Editing a helical minibinder against a Flavobacteriaceae histidine kinase

A proline in a surface loop was the landmark of this site on a Flavobacteriaceae histidine kinase, its ring lying beside a leucine and near strands bearing charged and polar side chains. The binder was a 67-residue minibinder that faced the site with two helices. None of this rests on binding measurements: every structure and every outcome was computed.

Target sequence, possibly one domain of the protein: MKHYENAISKFHRSLELNPIPLLSWDFSLTNFGNYCKYQNDIDTLDAIAKNNSWALQPEFKKELQEKEQIIVVTDATLKIVHATKNIFDMNGYTLNEIVGKRPKMFQGKDTDKNTIAAISEAVKNQLPFEARVLNYRKNGSEYWCDIKAQPLFDQNGKMVNFIAYEREVA

Starting binder: MMSDEELLEFIKKTFELFMKQLKKIKDPKFKKKKKRAYIKYLRREKKKLKNNPEAVRTIEKMIKEVQ

This is the structural model for those sequences.
Amino acid sequence: MKHYENAISKFHRSLELNPIPLLSWDFSLTNFGNYCKYQNDIDTLDAIAKNNSWALQPEFKKELQEKEQIIVVTDATLKIVHATKNIFDMNGYTLNEIVGKRPKMFQGKDTDKNTIAAISEAVKNQLPFEARVLNYRKNGSEYWCDIKAQPLFDQNGKMVNFIAYEREVA
Amino acid sequence: MMSDEELLEFIKKTFELFMKQLKKIKDPKFKKKKKRAYIKYLRREKKKLKNNPEAVRTIEKMIKEVQ
């Protein structure tokens, strides 16, 4: 009795031709499609976790695959080391344009300074935070961004990364 | 706007990770400093959720666990 989960491209075509298995596995098929879409991002995030010896992995796969939140990871100095590919649809930046830069690159003249100060305090104290931030796309237009972020620690208890889950809101 | 449920889920997940990290800290002065900072964070989150009594109760339990 064979499940369709392991035959990526044949499995996908088989499901298109046989709707009965599709109905039985609607949840699994949705997750399979998003898994394929974000596989490179997941592989990169897994590599970052391994290379930095994260003591515990957050559930970033769920945030990306099920909720399609944008994921941004920085190093301990807040330089961006990765952003998931769906960031392009939100703000027009490619990964190559943002790696090595700081998230302040997305802010602009009307970004609330009190919100940024609160984020800076949380980062200084290695604490989680959430905020709604006015950011700017590559083309200069404004967007509101909901951000949830947390520090990540290595096996010795040293903070090595920050991970942020982001989405555009109205 | 982030819902109360979404915020509380995030607080629960980050709390779980924090408590596991806290057990790995051996230096008692550093451990006390981390506890104090995290309790301050939890009190701020409790205030954001002040109109949700179940969320407040959950966060108050977390604060007791850190102490």

Each step was compared with the parent sequence, meaning the best design up to that point. Edited residues always belong to the binder.

Step 1. Q21N shortened a helix 1 glutamine that rested against the target's F153. The edit was predicted to make little difference, and the parent sequence stayed. N21 still reached F153, so the shorter amide apparently did the same job.

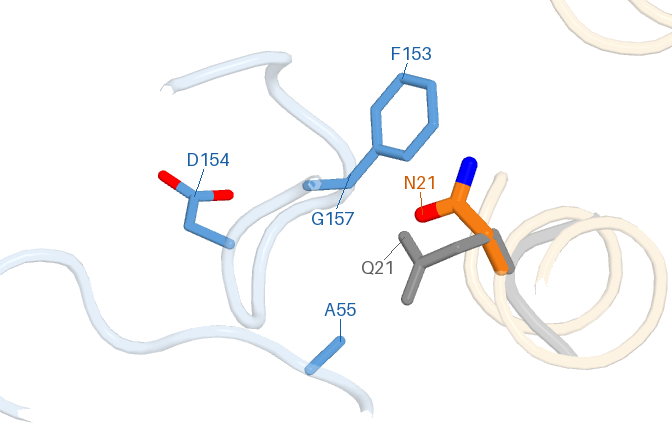
Q21N near the target's A55, F153, D154 and G157, with the old side chain gray, the new one orange and target residues blue. In every panel, a dashed line is a polar contact in that particular model; the text counts only contacts that most of the models share.

Step 2. T14I replaced a helix 1 threonine lying against the target's P128 and Q150. This was predicted to destabilize the complex severely. I14 kept P128 but lost Q150, and the binder shifted: its F10 left P128, and its E6 and E9 lost their salt bridges to the target's R167 and K67. Isoleucine was probably too bulky for the space.

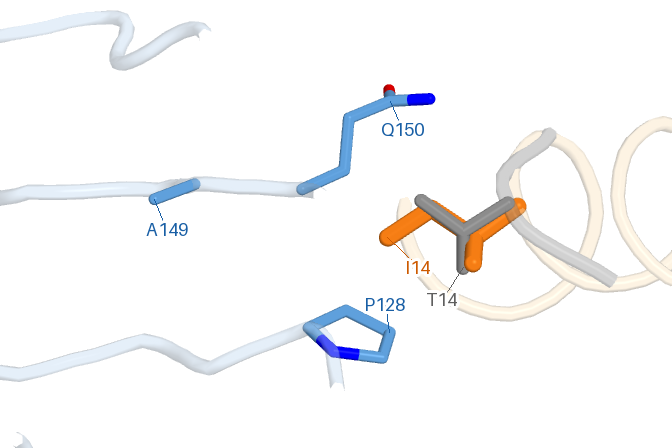
T14I with the target's P128, A149 and Q150.

Step 3. K24N changed a helix 1 lysine that grazed the target's A55 and Q155, while Y38N changed a helix 2 tyrosine lying over the target's L127 and P128. The pair was expected to hurt badly, and the binder could not be placed reliably. Losing the ring's broad nonpolar contact seemed the likelier cause, though the edits were not separated.

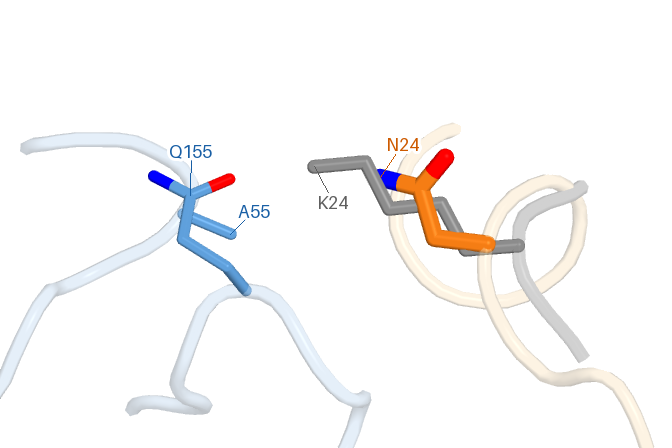
K24N, laid onto the parent's pose, near the target's A55 and Q155.

Step 4. F10Q put an amide in place of the helix 1 phenylalanine nestled among the target's P128, K148 and A149. A large destabilization was predicted, with no dependable binding arrangement. Glutamine presumably could not match a flat, nonpolar ring against the proline and the hydrocarbon part of the lysine.

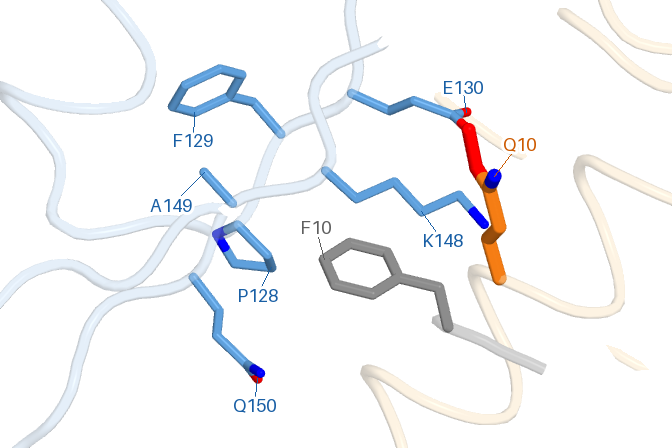
F10Q amid the target's P128, F129, E130, K148, A149 and Q150.

Step 5. A37G and Y38M altered neighbors in helix 2, where A37 brushed the target's L127 and Y38 covered L127 and P128. Together they were expected to hurt a great deal. Both new residues only skimmed L127. Helix 1 contacts changed too, with F10 leaving the target's P128, T14 leaving Q150, and K13 trading E59 for E63. Flexible methionine may have been a poor substitute for the ring, and glycine may have loosened the helix.

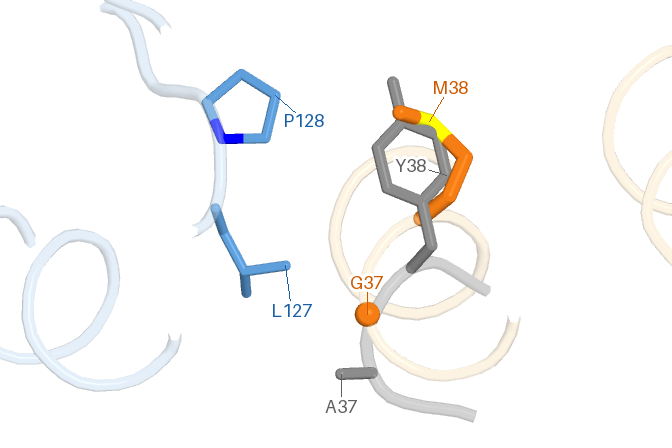
Y38M and A37G beside the target's L127 and P128.

Step 6. E9D and K13N changed helix 1 residues that formed salt bridges with the target's K67 and E59, respectively. Predicted stability was essentially unchanged, and the parent sequence was retained. Neither shorter side chain held a lasting target contact. These bridges therefore seemed dispensable, as is common where water competes for exposed charges.

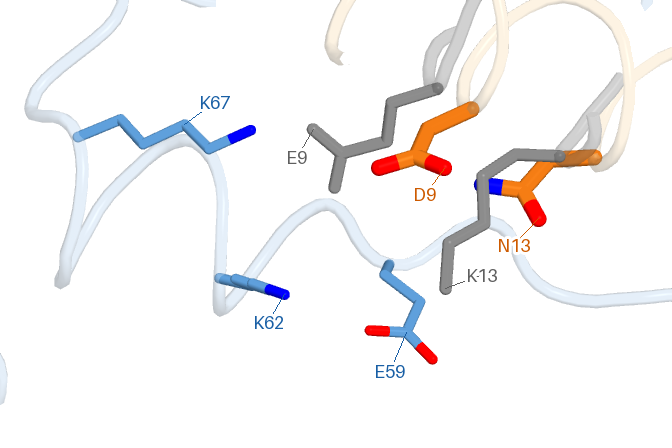
E9D and K13N near the target's E59, K62 and K67.

Step 7. E9G removed the side chain paired with the target's K67, and Y38R replaced the ring over the target's L127 and P128. The combination was predicted to destabilize the complex strongly. G9 had no persistent contact, and R38 touched P128 but not L127. Since step 6 had tolerated losing the K67 bridge, suspicion fell on a charged residue over a nonpolar patch, or on glycine weakening helix 1.

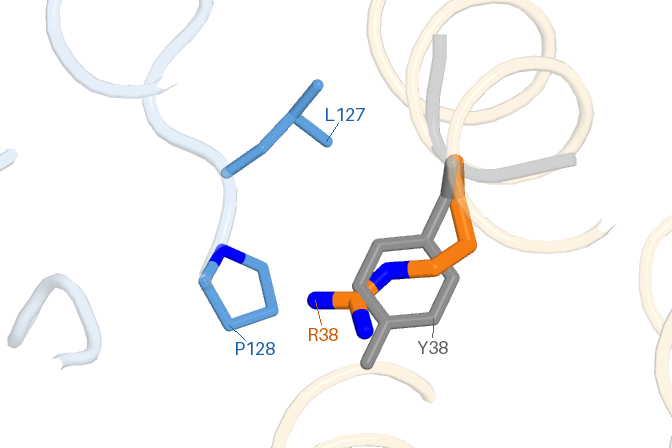
Y38R with the target's L127 and P128.

Step 8. T14Y enlarged the residue facing the target's P128 and Q150, and K48H replaced a helix 2 lysine paired with the target's E130. The expected harm was large, and no trustworthy placement emerged. Crowding at position 14 would agree with step 2, but the shorter, mostly neutral histidine may also have given up the salt bridge.

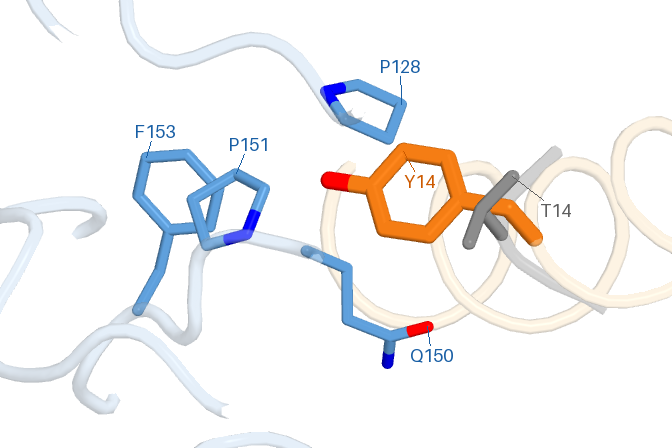
T14Y near the target's P128, Q150, P151 and F153.

Step 9. L7R and K48R changed residues that both met the target's E130, L7 by packing from helix 1 and K48 through a salt bridge. This was predicted to destabilize the complex substantially. Yet both arginines formed salt bridges with E130, and the binder's F10 gained contact with the target's Y165. The contacts did not explain the loss, although leucine may have been needed for the binder's own packing.

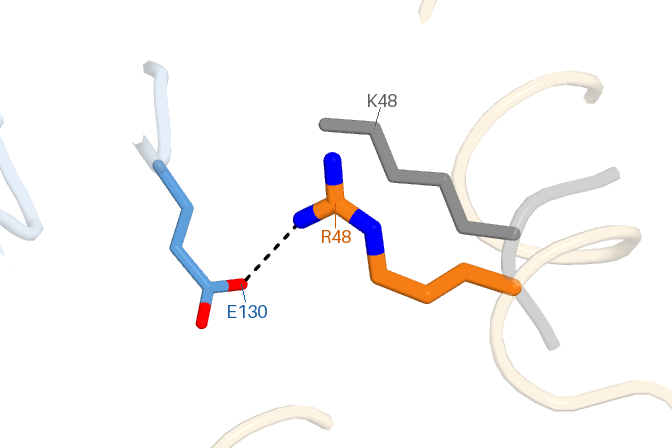
K48R and the target's E130.

Step 10. E6L replaced the helix 1 glutamate paired with the target's R167, and A37H enlarged the alanine at the edge of the target's L127. The edits were expected to hurt severely, leaving the binder's position uncertain. Leucine could not compensate the arginine's charge, and histidine may have lacked room; either could have been responsible.

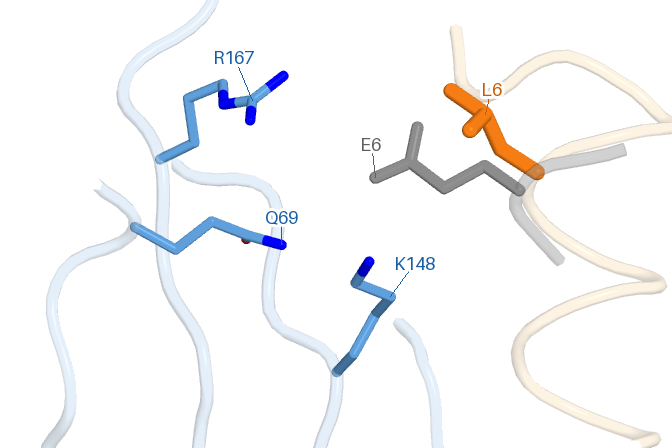
E6L near the target's Q69, K148 and R167.

Step 11. Y41L replaced the other helix 2 tyrosine lying on the target's L127 and P128. On its own, it was predicted to destabilize the complex greatly. L41 met A122 and L127 but missed P128. The binder's F10 moved from P128 to the target's F129, and its K34 lost a hydrogen bond to the target's Q126. Despite some new packing elsewhere, the tyrosine's reach and flat face seemed necessary to seat the binder around the proline.

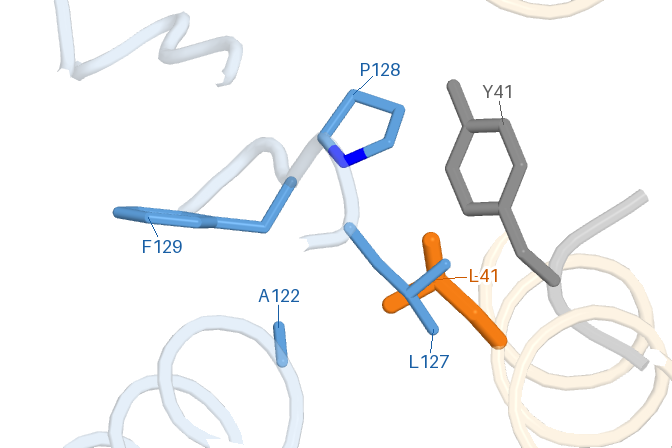
Y41L with the target's A122, L127, P128 and F129.

Step 12. S3P changed a residue in the N-terminal loop that had no regular target contact, and K20N shortened a helix 1 lysine leaning on the target's L56. The pair was expected to help, and became the parent sequence. P3 lightly touched the target's R167, while N20 kept L56. The contacts changed too little to explain the gain; proline may have stiffened the lead into helix 1, but neither edit was tested alone.

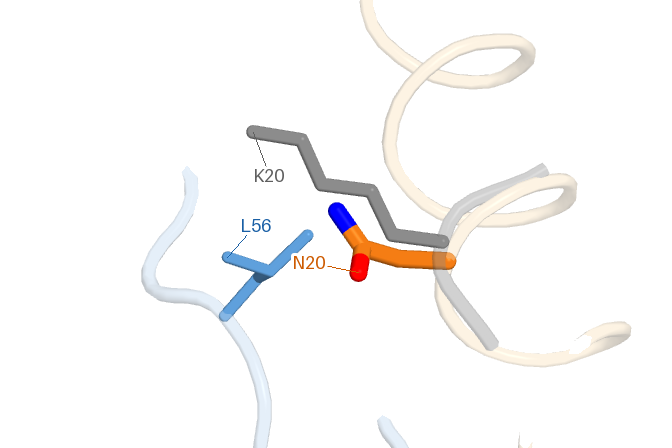
K20N beside the target's L56.

Step 13. N20W placed a large ring where asparagine met the target's L56, and Y38I replaced the tyrosine over the target's L127 and P128. The prediction was a major destabilization, without a credible docked arrangement. Tryptophan may have crowded the site, but Y38 was also the residue replaced in steps 3, 5 and 7, which pointed again to the loss of its ring.

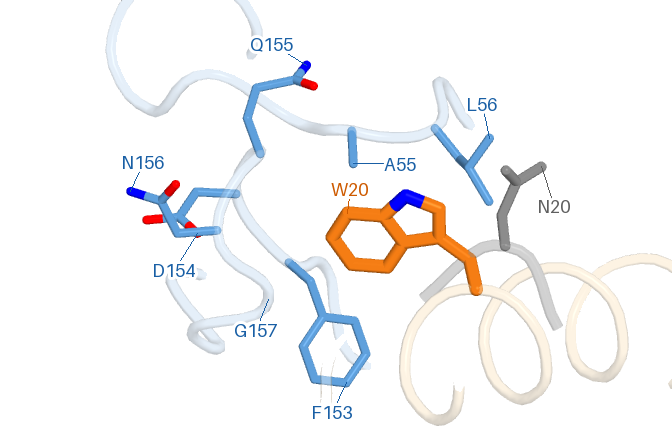
N20W near the target's A55, L56 and the stretch from F153 to G157.

Step 14. F10Y added a hydroxyl to the ring set among the target's P128, K148 and A149. Even this small addition was expected to hurt badly, and the binder found no reliable position. Taken with F10Q, it suggested a snug, nonpolar space with no room or partner for a polar group.

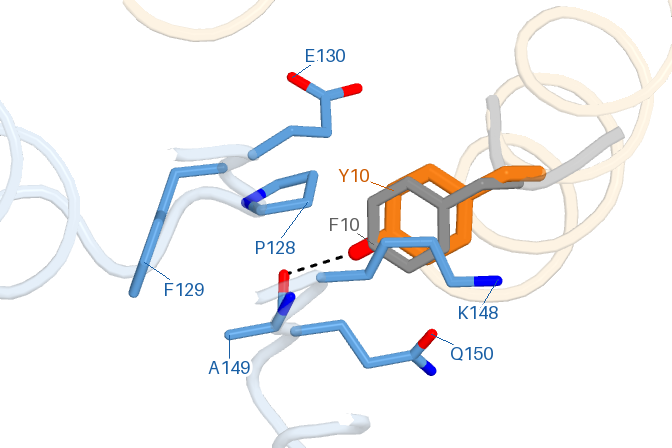
F10Y amid the target's P128, F129, E130, K148, A149 and Q150.

Step 15. Q21N was tried on the current parent sequence, in which Q21 touched the target's F153 and G157 and hydrogen-bonded to the G157 backbone. This time it was predicted to stabilize the complex, and it was carried forward. N21 retained F153 but not the hydrogen bond, so the contacts offered no explanation. The contrast with step 1 suggested that the effect depended on the step 12 edits, perhaps the adjacent N20.

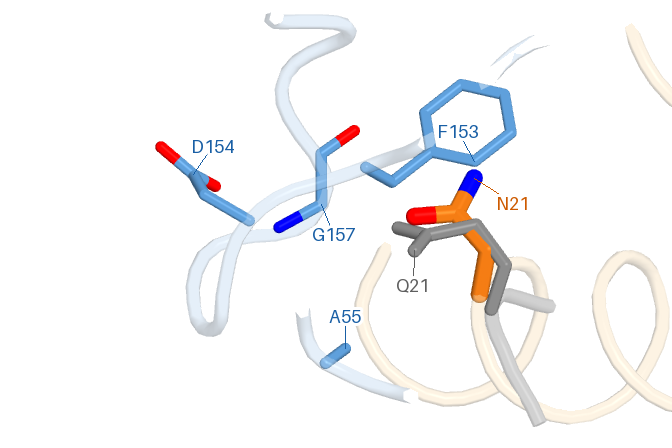
Q21N with the target's A55, F153, D154 and G157.

Step 16. T14A trimmed the threonine against the target's P128 and Q150, and K24R replaced a lysine that only brushed the target's A55 and its loop from D154 to G157. These edits were expected to help, and both joined the parent sequence. A14 kept P128, and R24 settled against A55 and Q155. The binder's F10 now reached the target's Q150 and its E16 reached L56, although its E9 came near the like-charged E63. Alanine may have let helix 1 sit closer while arginine added contact, but their shares could not be separated.

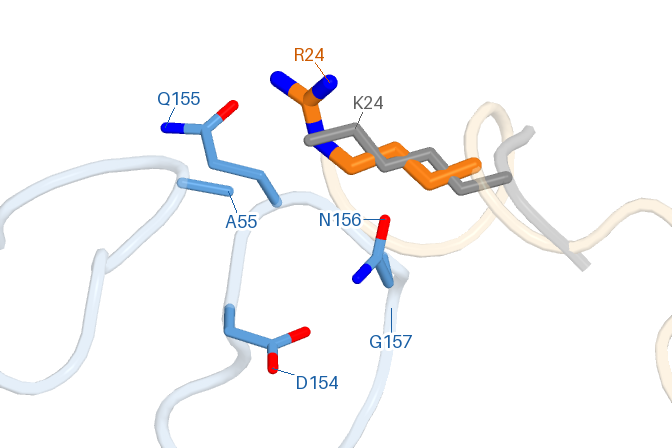
K24R near the target's A55, D154, Q155, N156 and G157.

Step 17. A14Q lengthened the residue on the target's P128, and E16D shortened the helix 1 glutamate resting on the target's L56. A large loss of stability was predicted. Q14 touched both P128 and Q150, but D16 only grazed L56, and the binder's N21 lost a contact it had by then made with the target's G157. Glutamine may have wedged the helix outward, while aspartate offered less reach and generally suits helices less well.

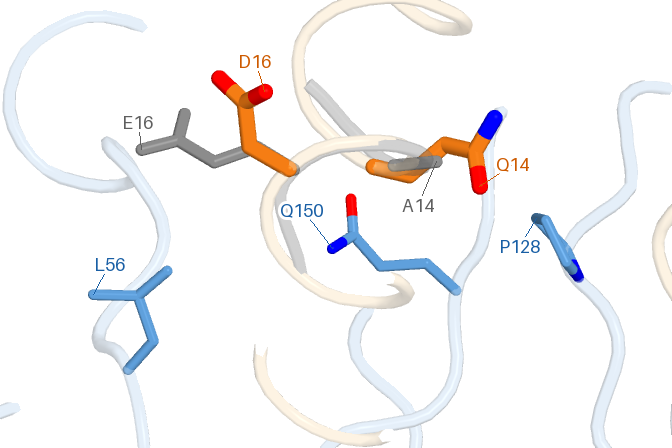
A14Q and E16D with the target's L56, P128 and Q150.

Step 18. K13E reversed the charge of a lysine that paired with the target's E59 and E63 and lay near its positive K67. The edit was expected neither to help nor to hurt appreciably, so it was not kept. E13 rested on the target's P58 and hydrogen-bonded to Q150 and the E59 backbone, while the binder's E9 gained a salt bridge to the target's K62. One set of polar contacts had apparently replaced another of similar value.

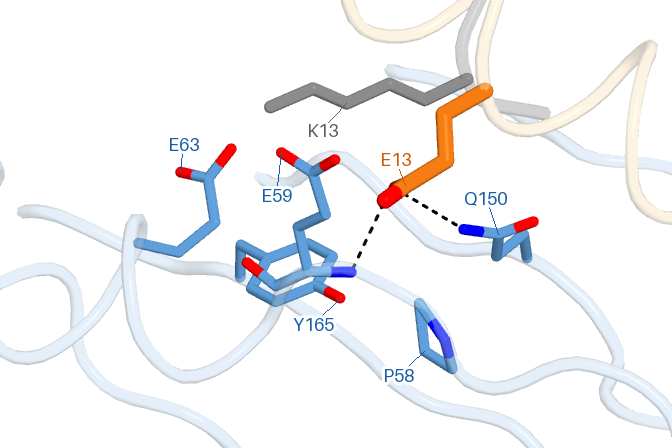
K13E near the target's P58, E59, E63, Q150 and Y165.

The best design was the one from step 16, carrying S3P, T14A, K20N, Q21N and K24R. It was predicted to form a much more stable complex than the starting binder, with a confidently modelled interface.

Final binder: MMPDEELLEFIKKAFELFMNNLKRIKDPKFKKKKKRAYIKYLRREKKKLKNNPEAVRTIEKMIKEVQ

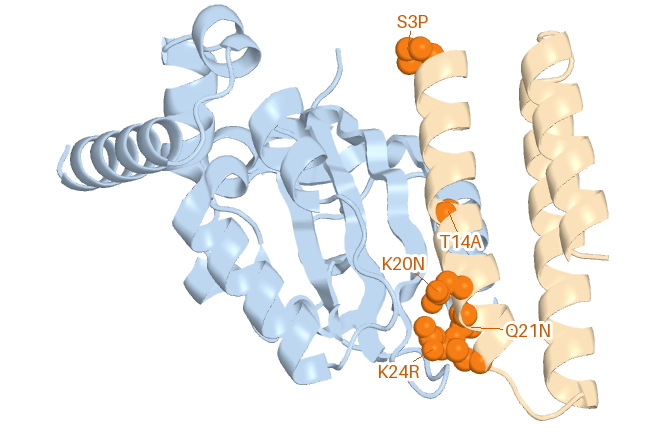
The final complex, with the target pale blue, the binder pale orange and side chains that differ from the start as orange spheres.

Overall, the predictions favored a close aromatic fit around the target's L127 and P128. The binder's F10 tolerated neither glutamine nor tyrosine, and Y41 could not be replaced by leucine. Every variant lacking Y38 also fared far worse, though each carried a second edit. Among these rings, position 14 favored a small side chain, alanine or threonine; designs with isoleucine, tyrosine or glutamine there all suffered, with only isoleucine tested alone.

Toward the end of helix 1, the favored arrangement was E16 and N20 against the target's L56, N21 against F153, and R24 against A55 and Q155. Proline at binder position 3 accompanied one of the gains. On weaker, paired evidence, the predictions also favored keeping A37 small, E6 acidic beside the target's K148 and R167, and L7 and K48 at the target's E130. Binder positions 9 and 13 were more forgiving of polar replacements. The things to avoid were added bulk or polarity near P128, loss of the rings around it, and reliance on extra salt bridges to make up for altered packing.